Fitting a minibinder to a COQ10 START domain protein

How does a small protein cover a greasy surface bordered by positive charge? That is the problem posed by this site on a coenzyme Q-binding protein COQ10 START domain-containing protein from Actinomycetes, where leucines, valine and prolines lie beside several arginines.

The target sequence: MRVNDYHFRDTWLLSAPVRTVFDAVTDVAGYPLWWPDVREVTRLDDDTAQLVCRAALPYVLVIRMRRAEQDPDRGRLRVHLTGDLEGSLAAVVLGRPGGTRLEITQRVLATKPLLRTLSPLARPVFRANHALMMRRGRRGLQHHLSAAGAR

The starting 76-residue minibinder: HHHHHFSSRSLLSEARELRRELSRASGFDGDRAEQFFAIINLLQGYLEEDSDDDEFDEDELEEFAEVIEAVEAAAQ

Structure prediction before any mutation:
């Protein structure tokens, strides 16, 4: 059993339409505009971007996201993660009354040496940082897409 | 799990108490103790900030409680 192996499932309920949410989620270069924890995004090639993320209980993650599936008609996205996190992230964007439900699942290994050696704190701190990052992402995207609709 | 008062307010009270204990410990030296203090201090700040607009849900609070418990155990 690997202590640095994490599984996450998150649900974001958003008021914006399905296609608007899907387009925002797949526009990785736009993440820093609404996701406070995503400091910077650099495009490496047509399918790959590098993200520098700052966790709330502070450490920095440098992650590369490589597109594996992007199906706008079915609202599906899957990416491979390498770098400070290694594994995959999948998203499904579904319609609901009043907007959109975004389901996000992640299976990742945290490869950063500090996170691997901070036992017994490493796991609770990483999980808490994940919760904070996803909360701030959900709130940021909701506000970002609401402001765009109002203008 | 028998935390009947599992709320931002109750976790904030726990974080404040642990922060005080960490600053009073005579062995509160070195980089590790400073890291514990910094983590609890930041968590306290997030708990204070959240109560106004969008409350943490129970899953989020459980994750914060695990941090507090882990720091408390490691500081012994």
């Amino acid at each position: 059993m690997r202590v640095n192996d994490y599984h996450f499932r998150d649900t974001w309920l958003l008021s914006a339409p399905v296609r608007t949410v899907f387009d925002a989620v797949t526009d990785v270069a736009g993440y820093p505009l609404w996701w406070p924890d995503v400091r910077e995004v650099t495009r490496l090639d047509d399918d790959t971007a590098q993200l520098v993320c700052r966790a709330a209980l502070p450490y920095v993650l440098v992650i590369r996201m490589r597109r594996a599936e992007q199906d706008p008609d079915r609202g599906r996205l899957r990416v491979h993660l390498t770098g400070d996190l290694e594994g995959s992230l999948a998203a499904v964007v579904l319609g609901r009354p009043g907007g959109t439900r975004l389901e996000i699942t992640q299976r990742v290994l945290a490869t950063k040496p500090l996170l691997r050696t901070l036992s017994p704190l490493a796991r609770p701190v990483f999980r808490a940082n994940h919760a904070l990052m996803m909360r701030r992402g959900r709130r940021g995207l909701q506000h970002h897409l609401s402001a765009a609709g109002a203008r | 799990h028998h935390h009947h008062h599992f709320s931002s307010r109750s976790l904030l009270s726990e974080a404040r108490e642990l922060r005080r204990e960490l600053s009073r410990a005579s062995g509160f030296d070195g980089d590790r103790a400073e890291q514990f203090f910094a983590i609890i201090n930041l968590l306290q700040g997030y708990l204070e900030e959240d109560s106004d607009d969008d409350e943490f849900d129970e899953d989020e609070l459980e994750e914060f409680a695990e941090v507090i418990e882990a720091v408390e155990a490691a500081a012994q």

Binder helices 2 and 3 cover target L57, L121, V125 and L132, while the acidic loop between them faces target R135, R138 and R139. None of these binders has been made or tested, so all structures and outcomes are predictions. Each trial mutates the best design so far, called the parent, and only improvements are carried forward.

Trial 1. Does L42F with V67F improve on the parent? Result: No, predicted binding declines sharply. Binder L42 rests against target L57 and P58, and binder V67 against target P124 and V125. With both enlarged, no reliable binding arrangement emerges. Crowding is plausible, but neither mutation is tested alone.

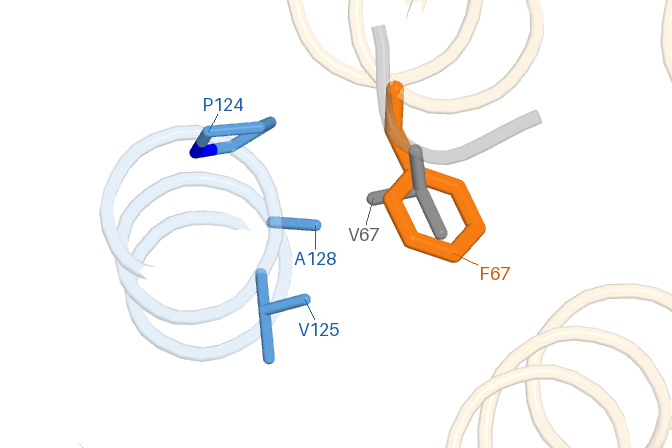
V67F beside target P124, V125 and A128, with the old side chain gray, the new one orange and target residues blue. These views use one predicted model apiece and draw its polar contacts as dashes; the discussion ignores those that don't recur across predictions.

Trial 2. What is the outcome of E63A? Result: No meaningful shift in predicted binding. This helix 3 position trades a salt bridge to target R127 for contact with target A128. Binder E66 takes over the bridge, which may cushion the loss.

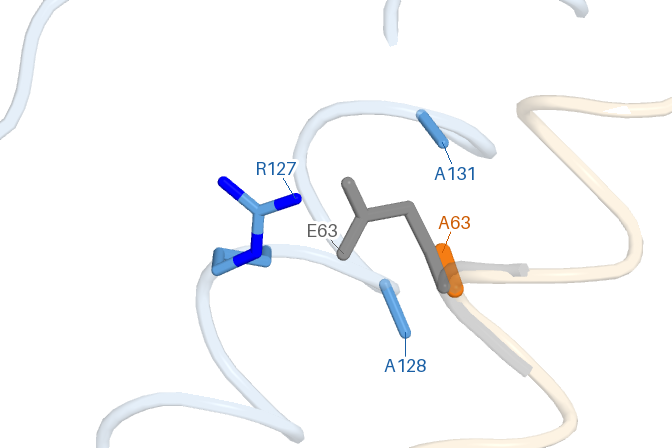
E63A with target R127, A128 and A131.

Trial 3. Would F56Q with V67F change binding? Result: Yes, it is predicted to be far weaker. Binder F56 lies against target R135 in the parent, but the variant cannot be placed with confidence. V67F is again a suspect, although losing the loop's aromatic ring could be enough.

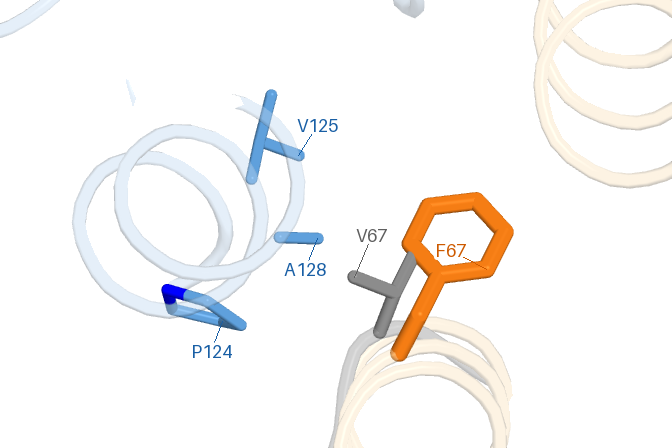
V67F overlaid on the parent's pose, with target P124, V125 and A128.

Trial 4. Does D53H with D54F retain, exceed or fall short of the parent's binding? Result: It is predicted to fall far short. Binder D53 has no lasting contact, whereas D54 pairs with target R138 and R139. Removing two acids near arginines may hurt, but there is no trustworthy complex to inspect.

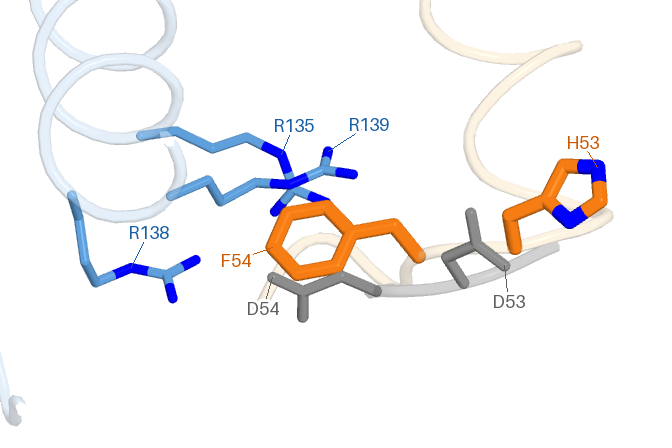
D53H and D54F overlaid on the parent's pose, with target R135, R138 and R139.

Trial 5. Does V71Q improve binding? Result: No, predicted binding drops steeply. Binder V71 on helix 3 touches target L121, and the variant has no dependable fit. A polar amide probably makes a poor partner for that leucine.

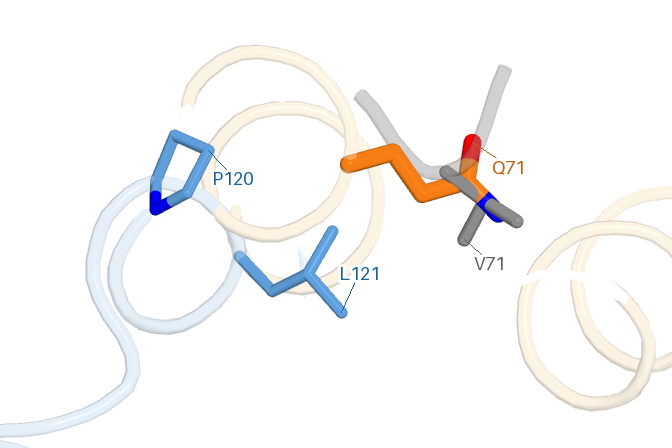
V71Q overlaid on the parent's pose, with target P120 and L121.

Trial 6. What comes of Y46F with E55D? Result: Predicted binding hardly moves. Binder F46 still covers target A56 and L132 but lacks the tyrosine's hydrogen bonds to target R136 and the A56 backbone, suggesting that these are dispensable. Binder D55 preserves the backbone hydrogen bond to target R135.

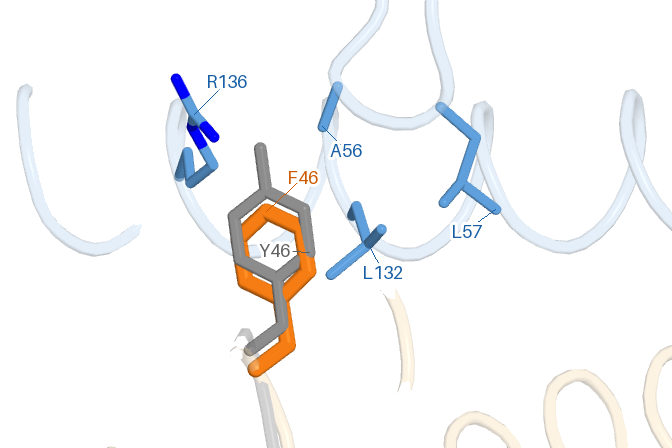
Y46F with target A56, L57, L132 and R136.

Trial 7. Would L42F with Y46S bind any differently? Result: Yes, it is predicted to bind more strongly and becomes the parent. Binder F42 leaves target P58, keeps L57 and reaches A56, A128 and N129. One turn along helix 2, S46 touches only target L132, and binder E49 gains a salt bridge to target R136. The small serine may make room for the new ring, though their contributions cannot be separated.

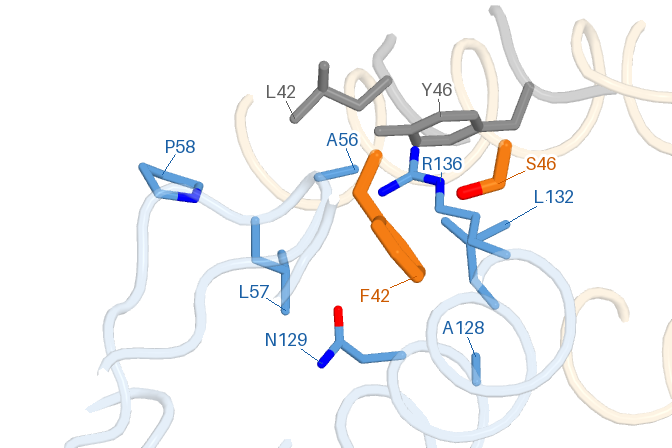
L42F and Y46S with target A56, L57, P58, A128, N129, L132 and R136.

Trial 8. Does E60P match, beat or trail the parent? Result: It trails badly in predicted binding. Binder E60 forms a salt bridge with target R135, and the variant yields no convincing complex. Proline removes the charge and may also distort helix 3.

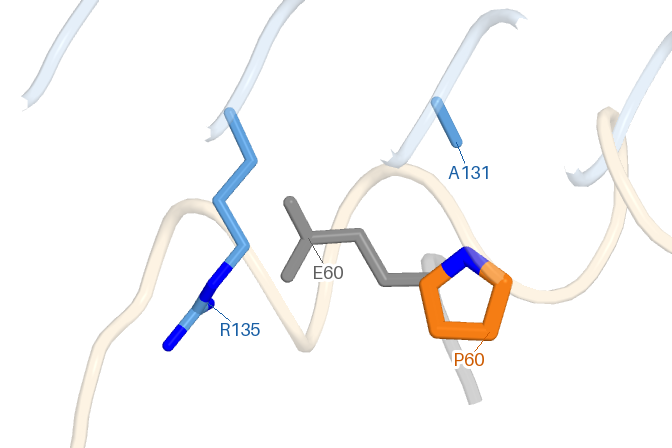
E60P overlaid on the parent's pose, with target A131 and R135.

Trial 9. Is F36M with E63Y an improvement? Result: No, modelled binding declines. Binder M36 keeps target L118 but loses L121. Binder Y63 lies across target R127, A128 and A131 without the former salt bridge. Since E63A is tolerated in trial 2, suspicion leans toward position 36.

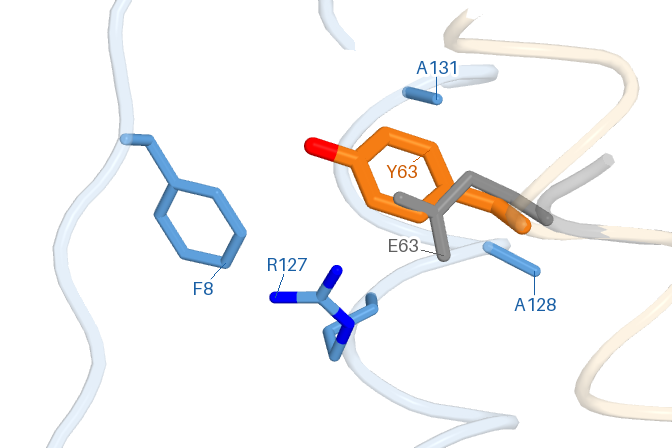
E63Y with target F8, R127, A128 and A131.

Trial 10. What does F36L with D54L do? Result: It greatly reduces predicted binding. Binder L36 also misses target L121. Binder L54 keeps its backbone hydrogen bond to target R135 but cannot form salt bridges with R138 and R139. New bridges from binder D50 and D53 to target R139 apparently do not compensate.

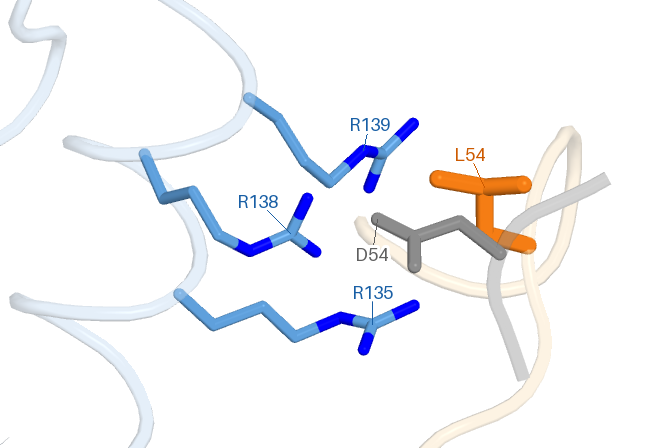
D54L with target R135, R138 and R139.

Trial 11. Would Q35E alter binding? Result: Yes, predicted binding strengthens, and the mutation is kept. On helix 2, Q35 touches target L118 and hydrogen bonds to the T117 backbone. E35 nestles along the target loop from L115 to L118, bonding to the backbone of R116, T117 and L118 and the T117 side chain, and forming a salt bridge with R116. A carboxylate accepts hydrogen bonds at both oxygens, which likely suits this run of backbone NH groups.

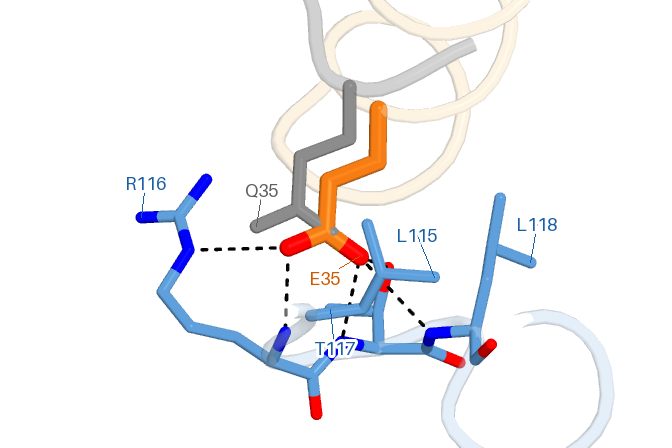
Q35E with target L115, R116, T117 and L118.

Trial 12. Does F36V retain, exceed or fall short of the parent's binding? Result: It falls short in the prediction. Valine still touches target L118, but binder E35 loses its packing against target T117, and binder I39 loses target L121. The larger ring may help seat its neighbours.

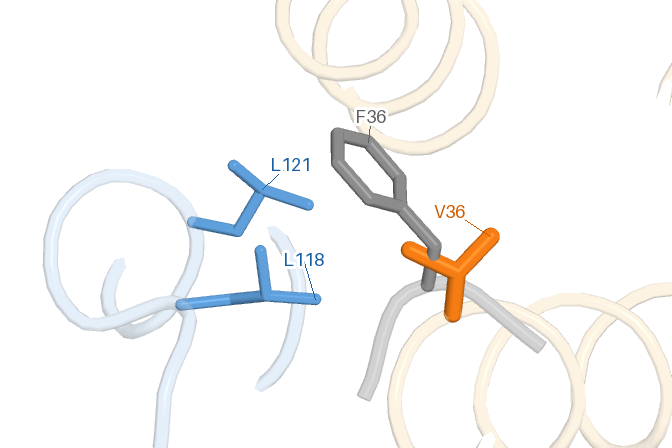
F36V with target L118 and L121.

Trial 13. Does E35S with E49R improve binding? Result: No, computed binding falls sharply. At the target loop, the short serine keeps only a hydrogen bond to T117 and contact with L118. Binder R49 loses the bridge to target R136 and finds no steady partner, perhaps through charge repulsion. Either loss could matter.

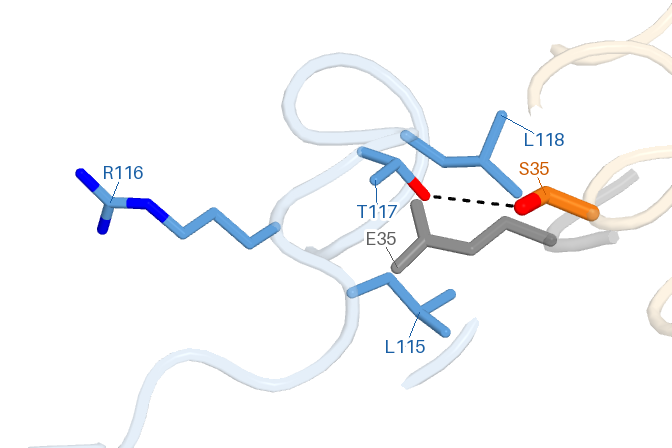
E35S with target L115, R116, T117 and L118.

Trial 14. What is the outcome of I39H with F64M? Result: A large predicted reduction. In the parent, I39 sits among target L115, L121 and V125, and binder F64 meets target A128. The variant's placement is uncertain. Burying a polar histidine could be costly, as could losing the phenyl ring.

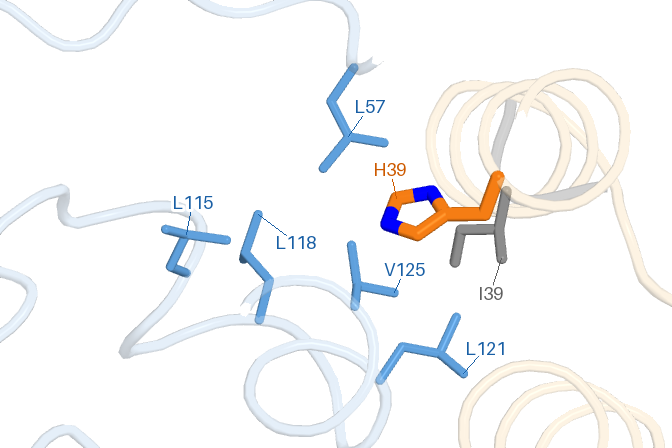
I39H with target L57, L115, L118, L121 and V125.

Trial 15. Would E35Q with F36L bind differently? Result: Yes, more weakly, by prediction. Binder Q35 gives up the salt bridge to target R116 and the bonds to the T117 and L118 backbone, while binder L36 still touches target L118. Trials 11 and 12 suggest that both mutations could contribute.

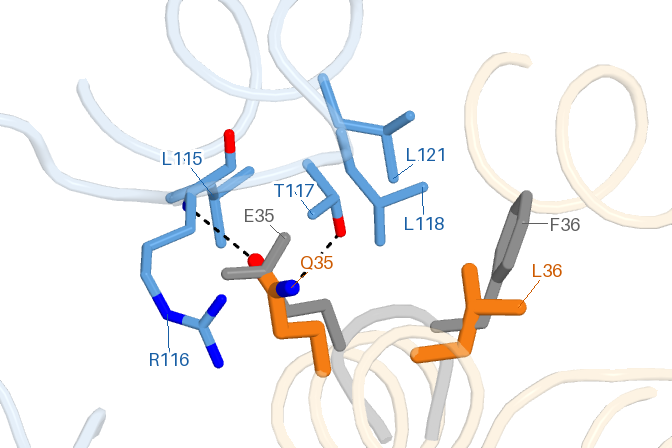
E35Q and F36L with target L115, R116, T117, L118 and L121.

Trial 16. Does F56H match, beat or trail the parent? Result: Its predicted binding trails far behind. Binder F56 lies against target L132 and R135, and histidine leaves no credible bound arrangement. Consistent with trial 3, this loop position seems to need a nonpolar side chain.

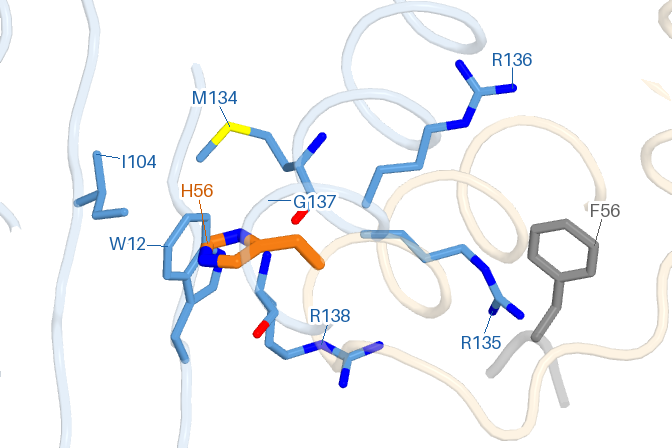
F56H overlaid on the parent's pose, with target W12, I104, M134, R135, R136, G137 and R138.

Trial 17. Does D54H with V71L improve binding? Result: No, predicted binding is on a par. Binder H54 lets go of target R135 and R139, but binder E49 picks up target R135, possibly compensating. Binder L71 preserves the nonpolar contact with target L121.

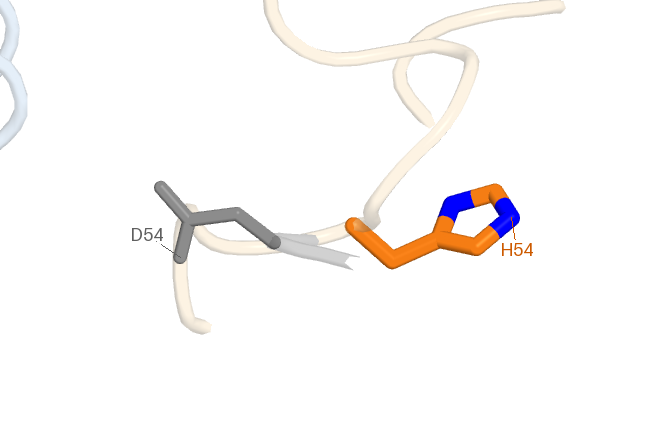
D54H with the parent overlaid on the new pose, and no target residue near enough to draw.

Trial 18. What comes of G45I with E66D? Result: A predicted improvement, and both are kept. Binder G45 has no stable contact, whereas I45 reaches target A56. Binder F42 adds target L132, although binder I39 loses target L121. Binder position 66 only grazes target P124 either way, so the isoleucine's packing is a plausible but unproven explanation.

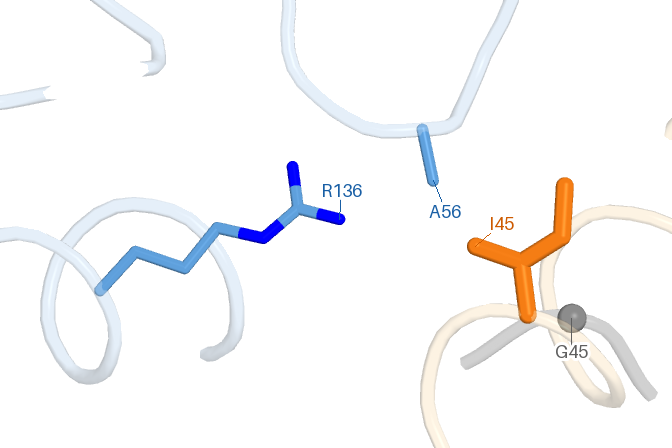
G45I with target A56 and R136.

The best design carries Q35E, L42F, G45I, Y46S and E66D. It has a confidently modelled interface and is predicted to bind far better than the start.

Its sequence: HHHHHFSSRSLLSEARELRRELSRASGFDGDRAEEFFAIINFLQISLEEDSDDDEFDEDELEEFADVIEAVEAAAQ

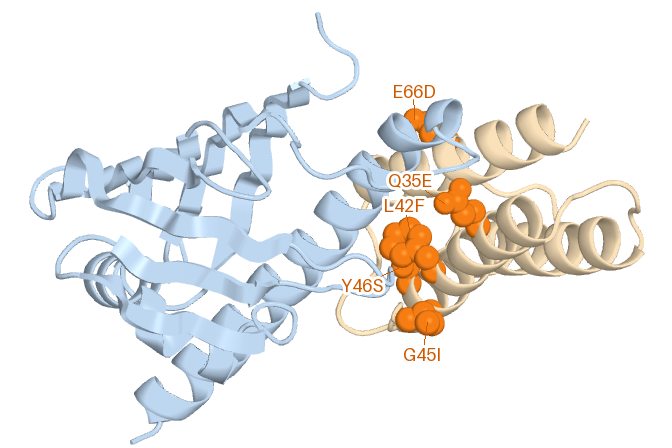
The final complex, with the target pale blue, the binder pale orange and side chains that differ from the start as orange spheres.

So what does this target want? On binder helix 2, the predictions favor glutamate at 35 to grip the target's R116 to L118 loop, phenylalanine at 36 beside target L118, and probably a nonpolar residue at 39. They favor F42 paired with a small S46, and I45, tested only alongside D66, against target A56.

Farther along the binder, they favor phenylalanine at 56 and an aliphatic side chain at 71. Acids at 49, 54 and 60 complement the target's arginines, although the one at 54 can be lost in some settings, as can the acid at 63.

The predictions argue against polar replacements at binder 56 or 71, smaller residues at 36 and proline at 60. Histidine at 39, arginine at 49 and phenylalanine at 67 also look risky, though each appears only alongside another mutation.